# Side-chain swaps in a nanobody designed against a tail tube protein

The target was the tail tube protein from Pseudomonadota.

Target sequence: MSSTAYDSYLDDVLAGNITKGDTYYVMLVGSGYTENKGTHTKRSDITSEVSGTGYTAGGQAIVPTFTKDTTNHRVVVTFPQVAWANSTITARKAVYYKRRGGAASADELVCVDDFGADVSTSAGTFTLNATTITINTPA

Starting nanobody sequence: EVQLVESGGGLVQAGGSLRLSCAASGSISNILAEGWYRQAPGKQRVVVASIQDDGTIFYSNSVKGRFTISRDNAKNTVYLQMNSLKPEDTAVYYCWLYKGPDDQYWGQGTQVTVSS

This is the structural model for those sequences.
């Protein structure tokens, strides 16, 4: 599994469009979505969202944590583990985003996980492991 | 190792109020976040409210303006004040404590039932 921050994330943070206390969601997508970290900026850019029993379009709310790591000169953003119980779905990637409650074109992107393979459940629990991204403060 | 003990659940009429408490004990240093999740019958367990170590608070849209999370650091206790309760708030409420990616803890759950 690998995690990639969208370039727009830092621009949106600096602009005040994304803050720590915002509403964050994680959604699941299939292998048909190919992320472009440079040009994908909004939830409306995301394709191939999963469907199936136990999954609601748009995903679910998630609470990130933010840790200032002065030893390694970075901020660590961590999204905790979440699960979809009683699900029948197949997913390849997870996309983390800010949910404003309106159109998908208004929802800013944070990062995307690629699981490296399709992951399926059949009337079972789909568990998305914790995801960490880092924002380095170079010398 | 962390132990979480919830209390304060019960049956209440719509429009009423309840206050949930979650007392934490054990290895309770270096906490990054604490909060409340709920799980209605046949639904996923979803976040209701959280409070981070720097004081940042989150509420799900369904509870904003009605619920208030707070923390008493001296007692290592997190509270959820639930006002203007609706039947759709009926769920098992779980206390949640997060110390890192593979280091999260759950309470046993307390039932909240809101009758019309």
């Amino acid at each position: 599994m690998s995690s990639t921050a969208y370039d727009s994330y830092l621009d949106d943070v600096l602009a005040g469009n994304i803050t720590k206390g915002d509403t964050y969601y994680v959604m699941l997508v299939g292998s048909g979505y190919t992320e472009n970290k440079g040009t994908h900026t909004k939830r409306s850019d995301i394709t191939s969202e999963v469907s199936g029993t136990g999954y609601t379009a748009g995903g679910q709310a998630i609470v990130p944590t933010f840790t200032k790591d002065t030893t390694n000169h970075r901020v660590v953003v961590t999204f905790p583990q979440v699960a979809w119980a009683n699900s029948t779905i197949t997913a390849r990637k997870a996309v983390y985003y800010k949910r404003r409650g309106g159109a998908a074109s208004a929802d800013e992107l944070v990062c995307v996980d690629d699981f490296g393979a399709d992951v399926s459940t059949s009337a079972g629990t789909f568990t998305l492991n914790a995801t960490t991204i880092t924002i380095n403060t170079p010398a | 190792e962390v132990q979480l003990v919830e209390s304060g659940g019960g049956l209440v009429q719509a429009g009423g109020s309840l206050r949930l408490s979650c007392a934490a004990s054990g290895s309770i240093s270096n906490i990054l976040a604490e909060g409340w999740y709920r799980q209605a019958p046949g639904k996923q367990r979803v976040v209701v409210a959280s409070i981070q170590d720097d004081g940042t608070i989150f509420y799900s849209n369904s509870v904003k303006g009605r619920f208030t999370i707070s923390r008493d650091n001296a007692k290592n206790t997190v509270y959820l004040q639930m006002n203007s309760l609706k039947p759709e708030d009926t769920a098992v409420y779980y206390c949640w404590l997060y110390k890192g990616p593979d280091d999260q803890y759950w309470g046993q759950g307390t039932q909240v039932t809101v009758s019309s």

All structures and outcomes described here are computed predictions, not measurements.

## CDR3 and CDR2 contacts with target Thr65 and Lys20

Y98V was predicted to be favorable for binding. In the binder's CDR3, Tyr98 (numbered sequentially along the chain) had rested against target Thr65 and Pro80, whereas the smaller valine only grazed Thr65. Binder Trp96 also lost its contact with Pro80, while binder Gln52 gained one with target Phe66. Removing the ring may have let the nanobody settle differently. The swap was carried forward.

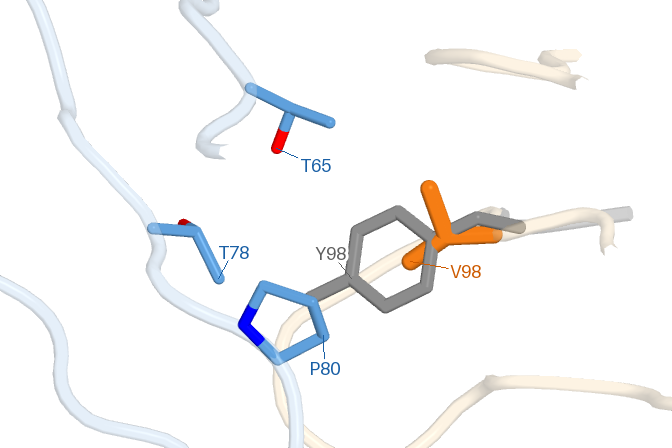
Y98V beside target Thr65, Thr78 and Pro80, with the old side chain in gray, the new one in orange and target residues in blue. In every panel, a dashed line is a polar contact in that particular model; the text counts only contacts that most of the models share.

D54R/V98L was predicted to weaken binding greatly relative to the best design so far. Binder Asp54, in CDR2, had formed a salt bridge with target Lys20, and Val98 had lightly touched Thr65. The mutant could not be placed reliably on the target. A positive arginine facing the lysine was a plausible cause, although its effect could not be separated from that of the larger leucine.

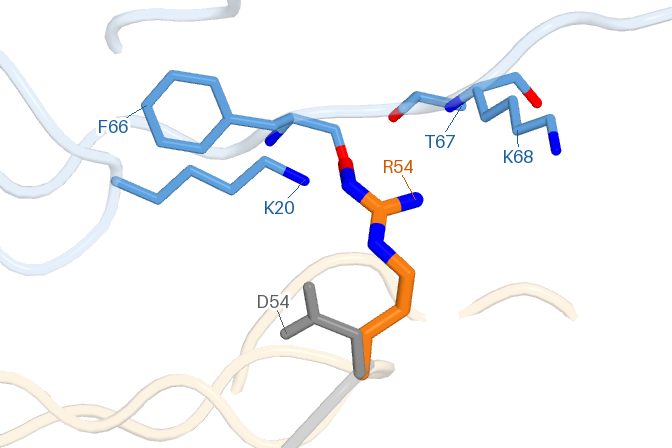
D54R with target Lys20, Phe66, Thr67 and Lys68.

With F58H/W96E, the nanobody was expected to bind more loosely. Binder Phe58 in CDR2 had lain against target Thr23, and Trp96 in CDR3 against target Val63. Both swaps made nonpolar contacts more polar, and no dependable binding geometry emerged. Burying a glutamate beside valine would be costly, but either swap could have contributed.

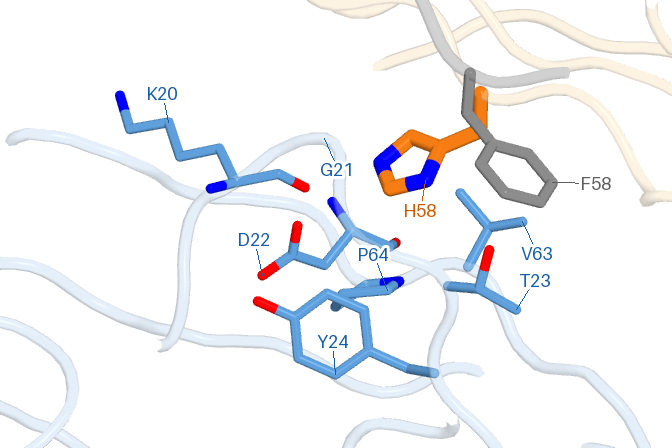
F58H with target Lys20 through Tyr24, Val63 and Pro64.

D54M pushed predicted binding sharply downward. Methionine offered a flexible, nonpolar chain in place of the binder carboxylate that had paired with target Lys20, and the modelled complex became uncertain. Because this swap was made alone and added no positive charge, it suggested that simply losing the salt bridge was damaging.

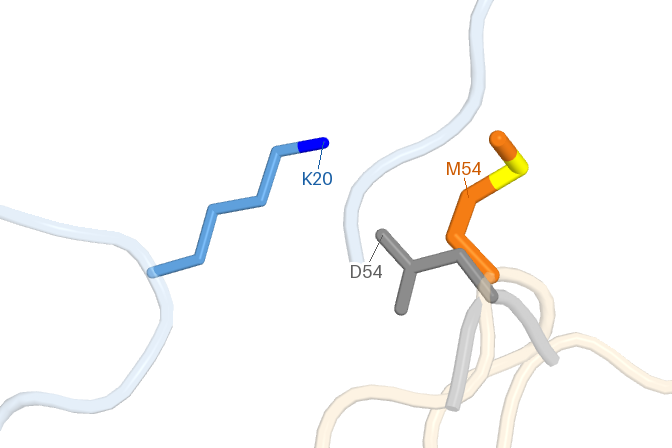
D54M beside target Lys20.

The Q52L/I57L mutant, set against the best design so far, was a stronger predicted binder. In CDR2, Gln52 had hydrogen-bonded to the backbone of target Pro64 and contacted Phe66. Leu52 gave up the hydrogen bond but lay against both Phe66 and Lys20, whose ring and aliphatic stem can suit a nonpolar partner. Binder Leu57 brushed target Gly21, where isoleucine had made no lasting contact. Neither swap was tested alone, and both were kept alongside Y98V.

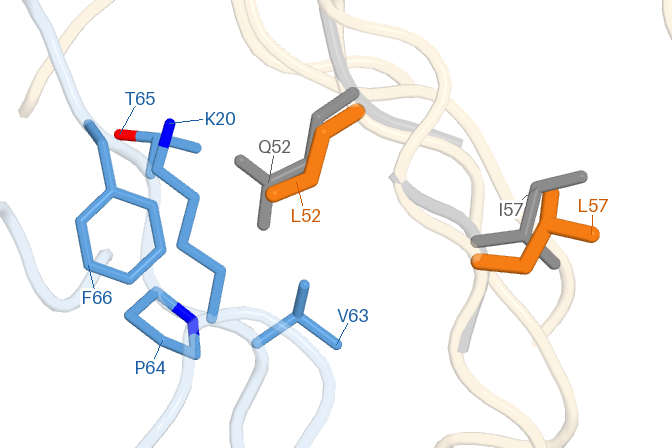
Q52L/I57L with target Lys20 and Val63 through Phe66.

## Around target Thr78, Pro80 and Lys20

P101R was computed to be strongly unfavorable. Binder Pro101, in CDR3, had sat against Thr78 on a target strand. Arginine replaced a compact ring that restrains the backbone with a long, charged side chain, and the mutant had no well-defined position on the target. The contacts did not reveal why this design tolerated the change so poorly.

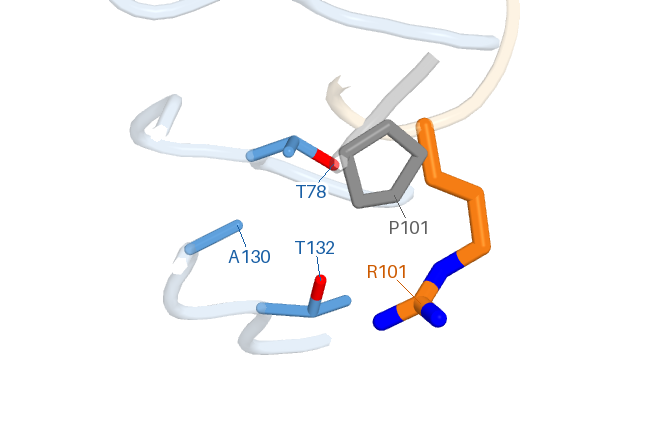
P101R laid onto the earlier design's pose, with target Thr78, Ala130 and Thr132.

D54K was predicted to weaken binding severely. The swap turned the binder's acidic partner for target Lys20 into a second lysine, and no reliable complex was obtained. Repulsion may have added to the penalty, but loss of the salt bridge was the explanation shared with the methionine and arginine mutants.

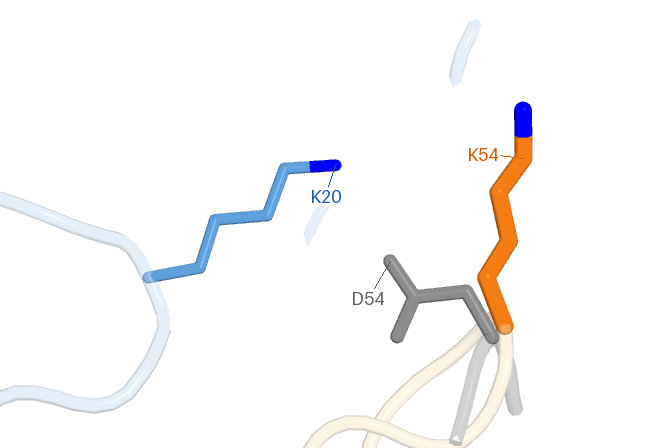
D54K beside target Lys20.

With P101V, the modelled hold on the target was far looser. Valine is close to proline in size and also nonpolar, yet the binder's contact with target Thr78 gave way to an unresolved binding mode. Since two very different replacements had fared alike, proline's restraint on CDR3 may have mattered in this version of the nanobody.

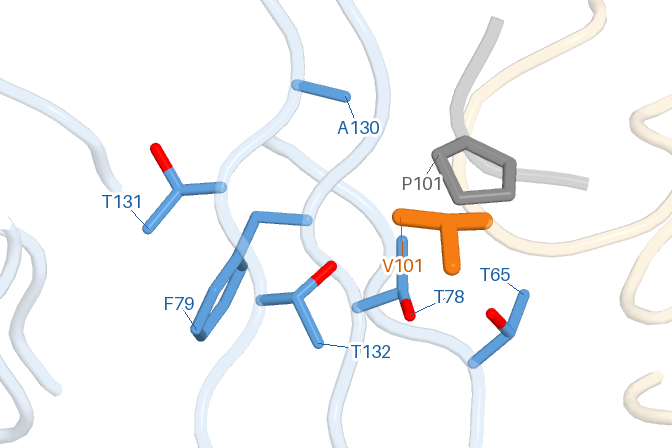
P101V laid onto the earlier design's pose, with target residues including Thr65, Thr78 and Ala130.

W96E/Q104Y drove computed binding steeply downward. In the binder's CDR3, Trp96 had covered target Val63, while Gln104 had leaned on target Pro80 and hydrogen-bonded to the Gln81 backbone. The mutant's placement was too uncertain to assign new contacts. Both mutants containing W96E had now lost ground, consistent with Val63 preferring a nonpolar neighbor, although neither isolated that swap.

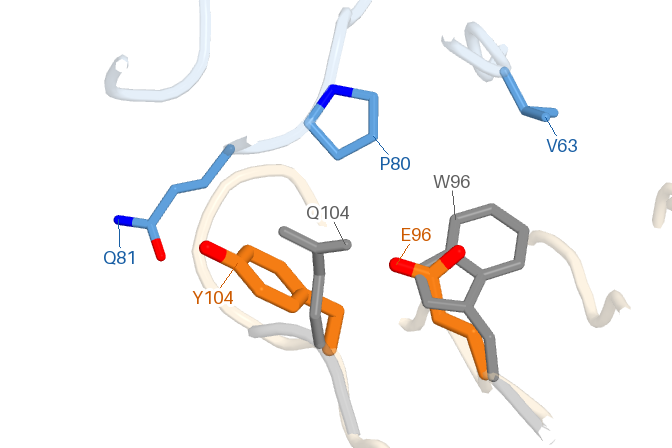
W96E/Q104Y laid onto the earlier design's pose, with target Val63, Pro80 and Gln81.

## CDR2 along target Thr19 to Thr23

The T56W mutant was a weaker predicted binder than the best design so far. Binder Thr56 had rested against target Lys20, and tryptophan kept that contact while extending to target Thr19. The wider contact did not account for the decline, though a bulky ring may fit less comfortably than threonine beside the salt-bridged lysine.

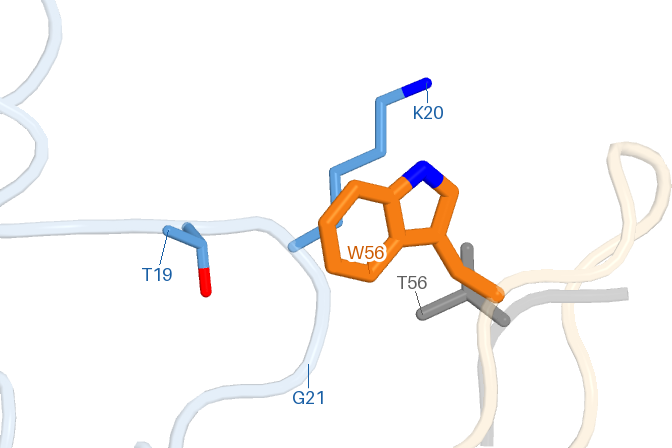
T56W with target Thr19, Lys20 and Gly21.

F58G was predicted to be highly favorable. Binder Phe58 had lain against target Asp22 and Thr23, whereas glycine, lacking a side chain, only skimmed Gly21. The binder's framework contacts changed as well. Gln44 traded a hydrogen bond to the target Gly54 backbone and a contact with Trp84 for a hydrogen bond to the Gly59 backbone and a contact with Gln60. Binder Asn61 gained a hydrogen bond to the backbone of target Arg100. These shifts suggested that the ring had kept the nanobody from seating better. F58G joined the retained swaps.

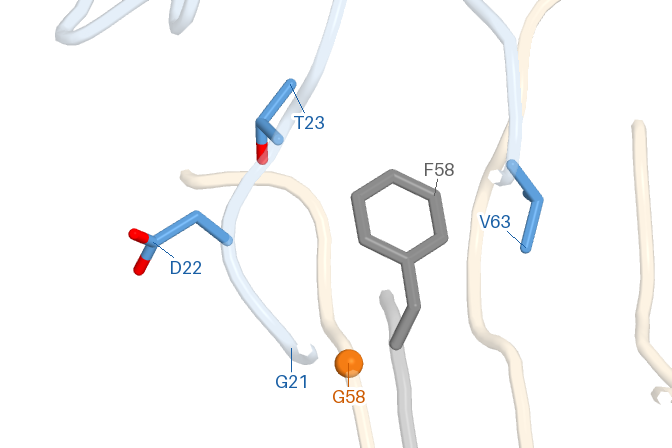
F58G with target Gly21, Asp22, Thr23 and Val63.

On this new background, D54S was predicted to weaken binding greatly. Serine is small and can form hydrogen bonds, but it cannot reproduce the binder's charge pairing with target Lys20, and the mutant found no convincing orientation. Polarity alone appeared insufficient at this position.

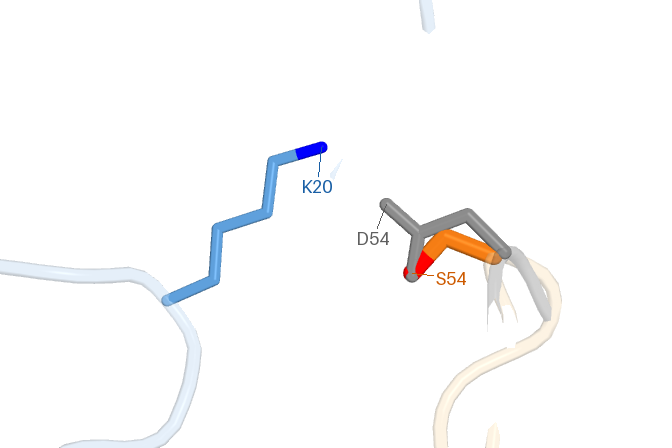
D54S laid onto the earlier design's pose, with target Lys20.

## Loop contacts with target Thr78, Phe66 and Lys20

When P101R was made again, now alongside F58G, the mutant was expected to bind about as well as the best design so far. Binder Pro101 had contacted target Thr78 and shared a backbone-to-backbone hydrogen bond with Gln81. Arg101 made only glancing contact with target Thr78 and Thr132, but binder Asp102 picked up a hydrogen bond to the Gln81 backbone and contacts with Pro80 and Ala130. This neighbor may have compensated, and the contrast with the earlier P101R mutant indicated that the swap's cost depended on the rest of the interface. Proline was retained.

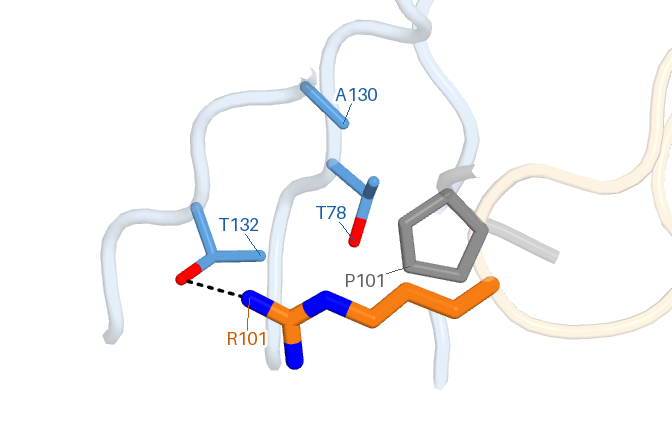
P101R with target Thr78, Ala130 and Thr132.

L52W/Y59N sent predicted binding far downward. In CDR2, Leu52 had fitted against target Lys20 and Phe66, while Tyr59 had only marginally reached Gly21 and Thr23. No trustworthy arrangement was found for the mutant. Tryptophan may have been too large for the leucine's space, but loss of the tyrosine ring could also have contributed.

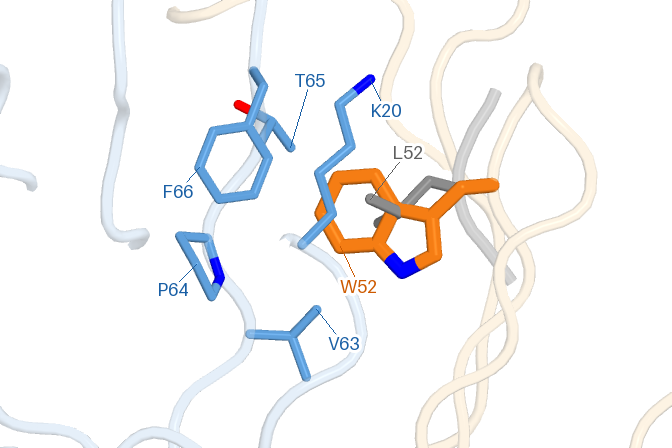
L52W with target Lys20 and Val63 through Phe66.

The D54E mutant, compared with the best design so far, was a roughly equivalent binder in the model. Glutamate preserved the salt bridge with target Lys20 despite its extra methylene group. It was the only tolerated replacement at binder position 54, which pointed to negative charge as more important than exact length. With no clear gain, aspartate was kept.

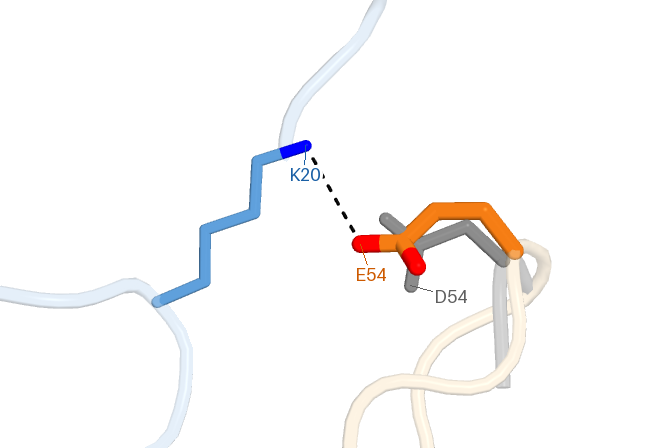
D54E beside target Lys20.

D53T/Y59F was computed to be unfavorable. Binder Asp53 had grazed target Phe66, and threonine made no persistent contact. Binder Phe59 hydrogen-bonded through its backbone to target Thr23, replacing tyrosine's faint contacts with Gly21 and Thr23. These modest changes did not explain the decline, which could not be assigned to either swap.

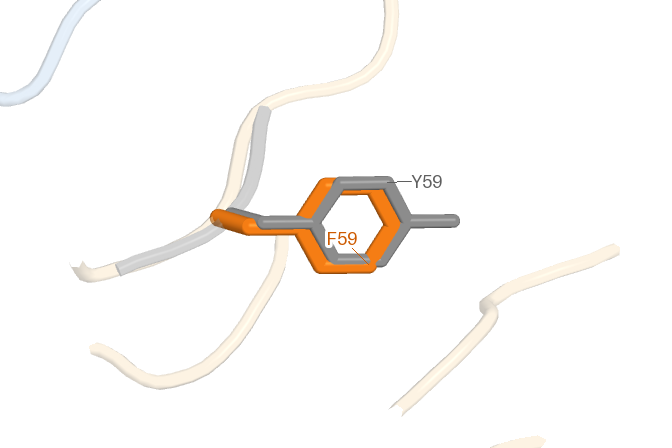
Y59F, with no target residue close enough to be drawn.

D53F was predicted to weaken binding drastically. Although binder Asp53 had lain just within reach of target Phe66, an aromatic replacement left the complex poorly defined. The loss of so slight a contact hardly explained the result. Aspartate may instead have supported the shape of CDR2, which would also fit the decline with D53T/Y59F.

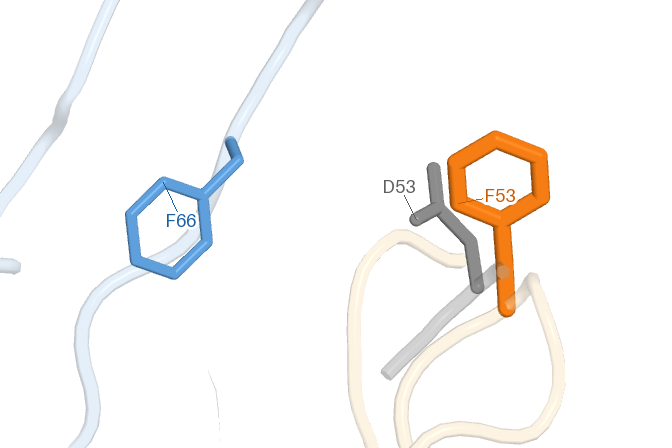
D53F laid onto the earlier design's pose, with target Phe66.

## The whole interface

The best design overall carried Q52L/I57L/F58G/Y98V. It was predicted to bind far better than the starting nanobody, and its interface was modelled with confidence.

Final sequence: EVQLVESGGGLVQAGGSLRLSCAASGSISNILAEGWYRQAPGKQRVVVASILDDGTLGYSNSVKGRFTISRDNAKNTVYLQMNSLKPEDTAVYYCWLVKGPDDQYWGQGTQVTVSS

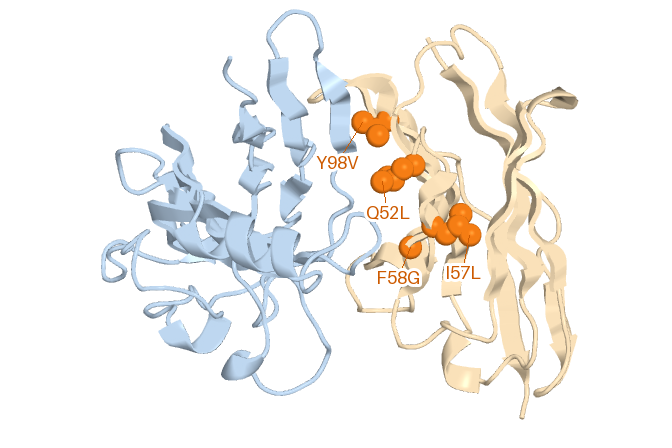
The final complex, with the target in pale blue, the binder in pale orange and side chains that differ from the start as orange spheres.

For this target, the predictions most clearly favored an acidic residue, Asp or Glu, at binder position 54 opposite target Lys20. Around that salt bridge, they favored Thr over Trp at position 56 and the leucine pair at 52 and 57, with Leu52 spanning target Lys20 and Phe66. Binder Val47, Ser50 and Trp96 covered target Val63, Leu32 met Thr65, and Pro101 met Thr78. Binder Gln44, Asn61 and Gln104 supplied hydrogen bonds to the target backbone. Of these supporting positions, only 101 was varied alone, and proline was the safest choice there.

The predictions also favored less bulk at two binder positions, with Gly at 58 and Val at 98 outperforming aromatic residues despite making less direct contact. They argued against neutral or positive residues at 54 and large rings at 53 or 56. Less certainly, because the evidence came only from paired swaps, they also disfavored Trp at 52 and Glu at 96.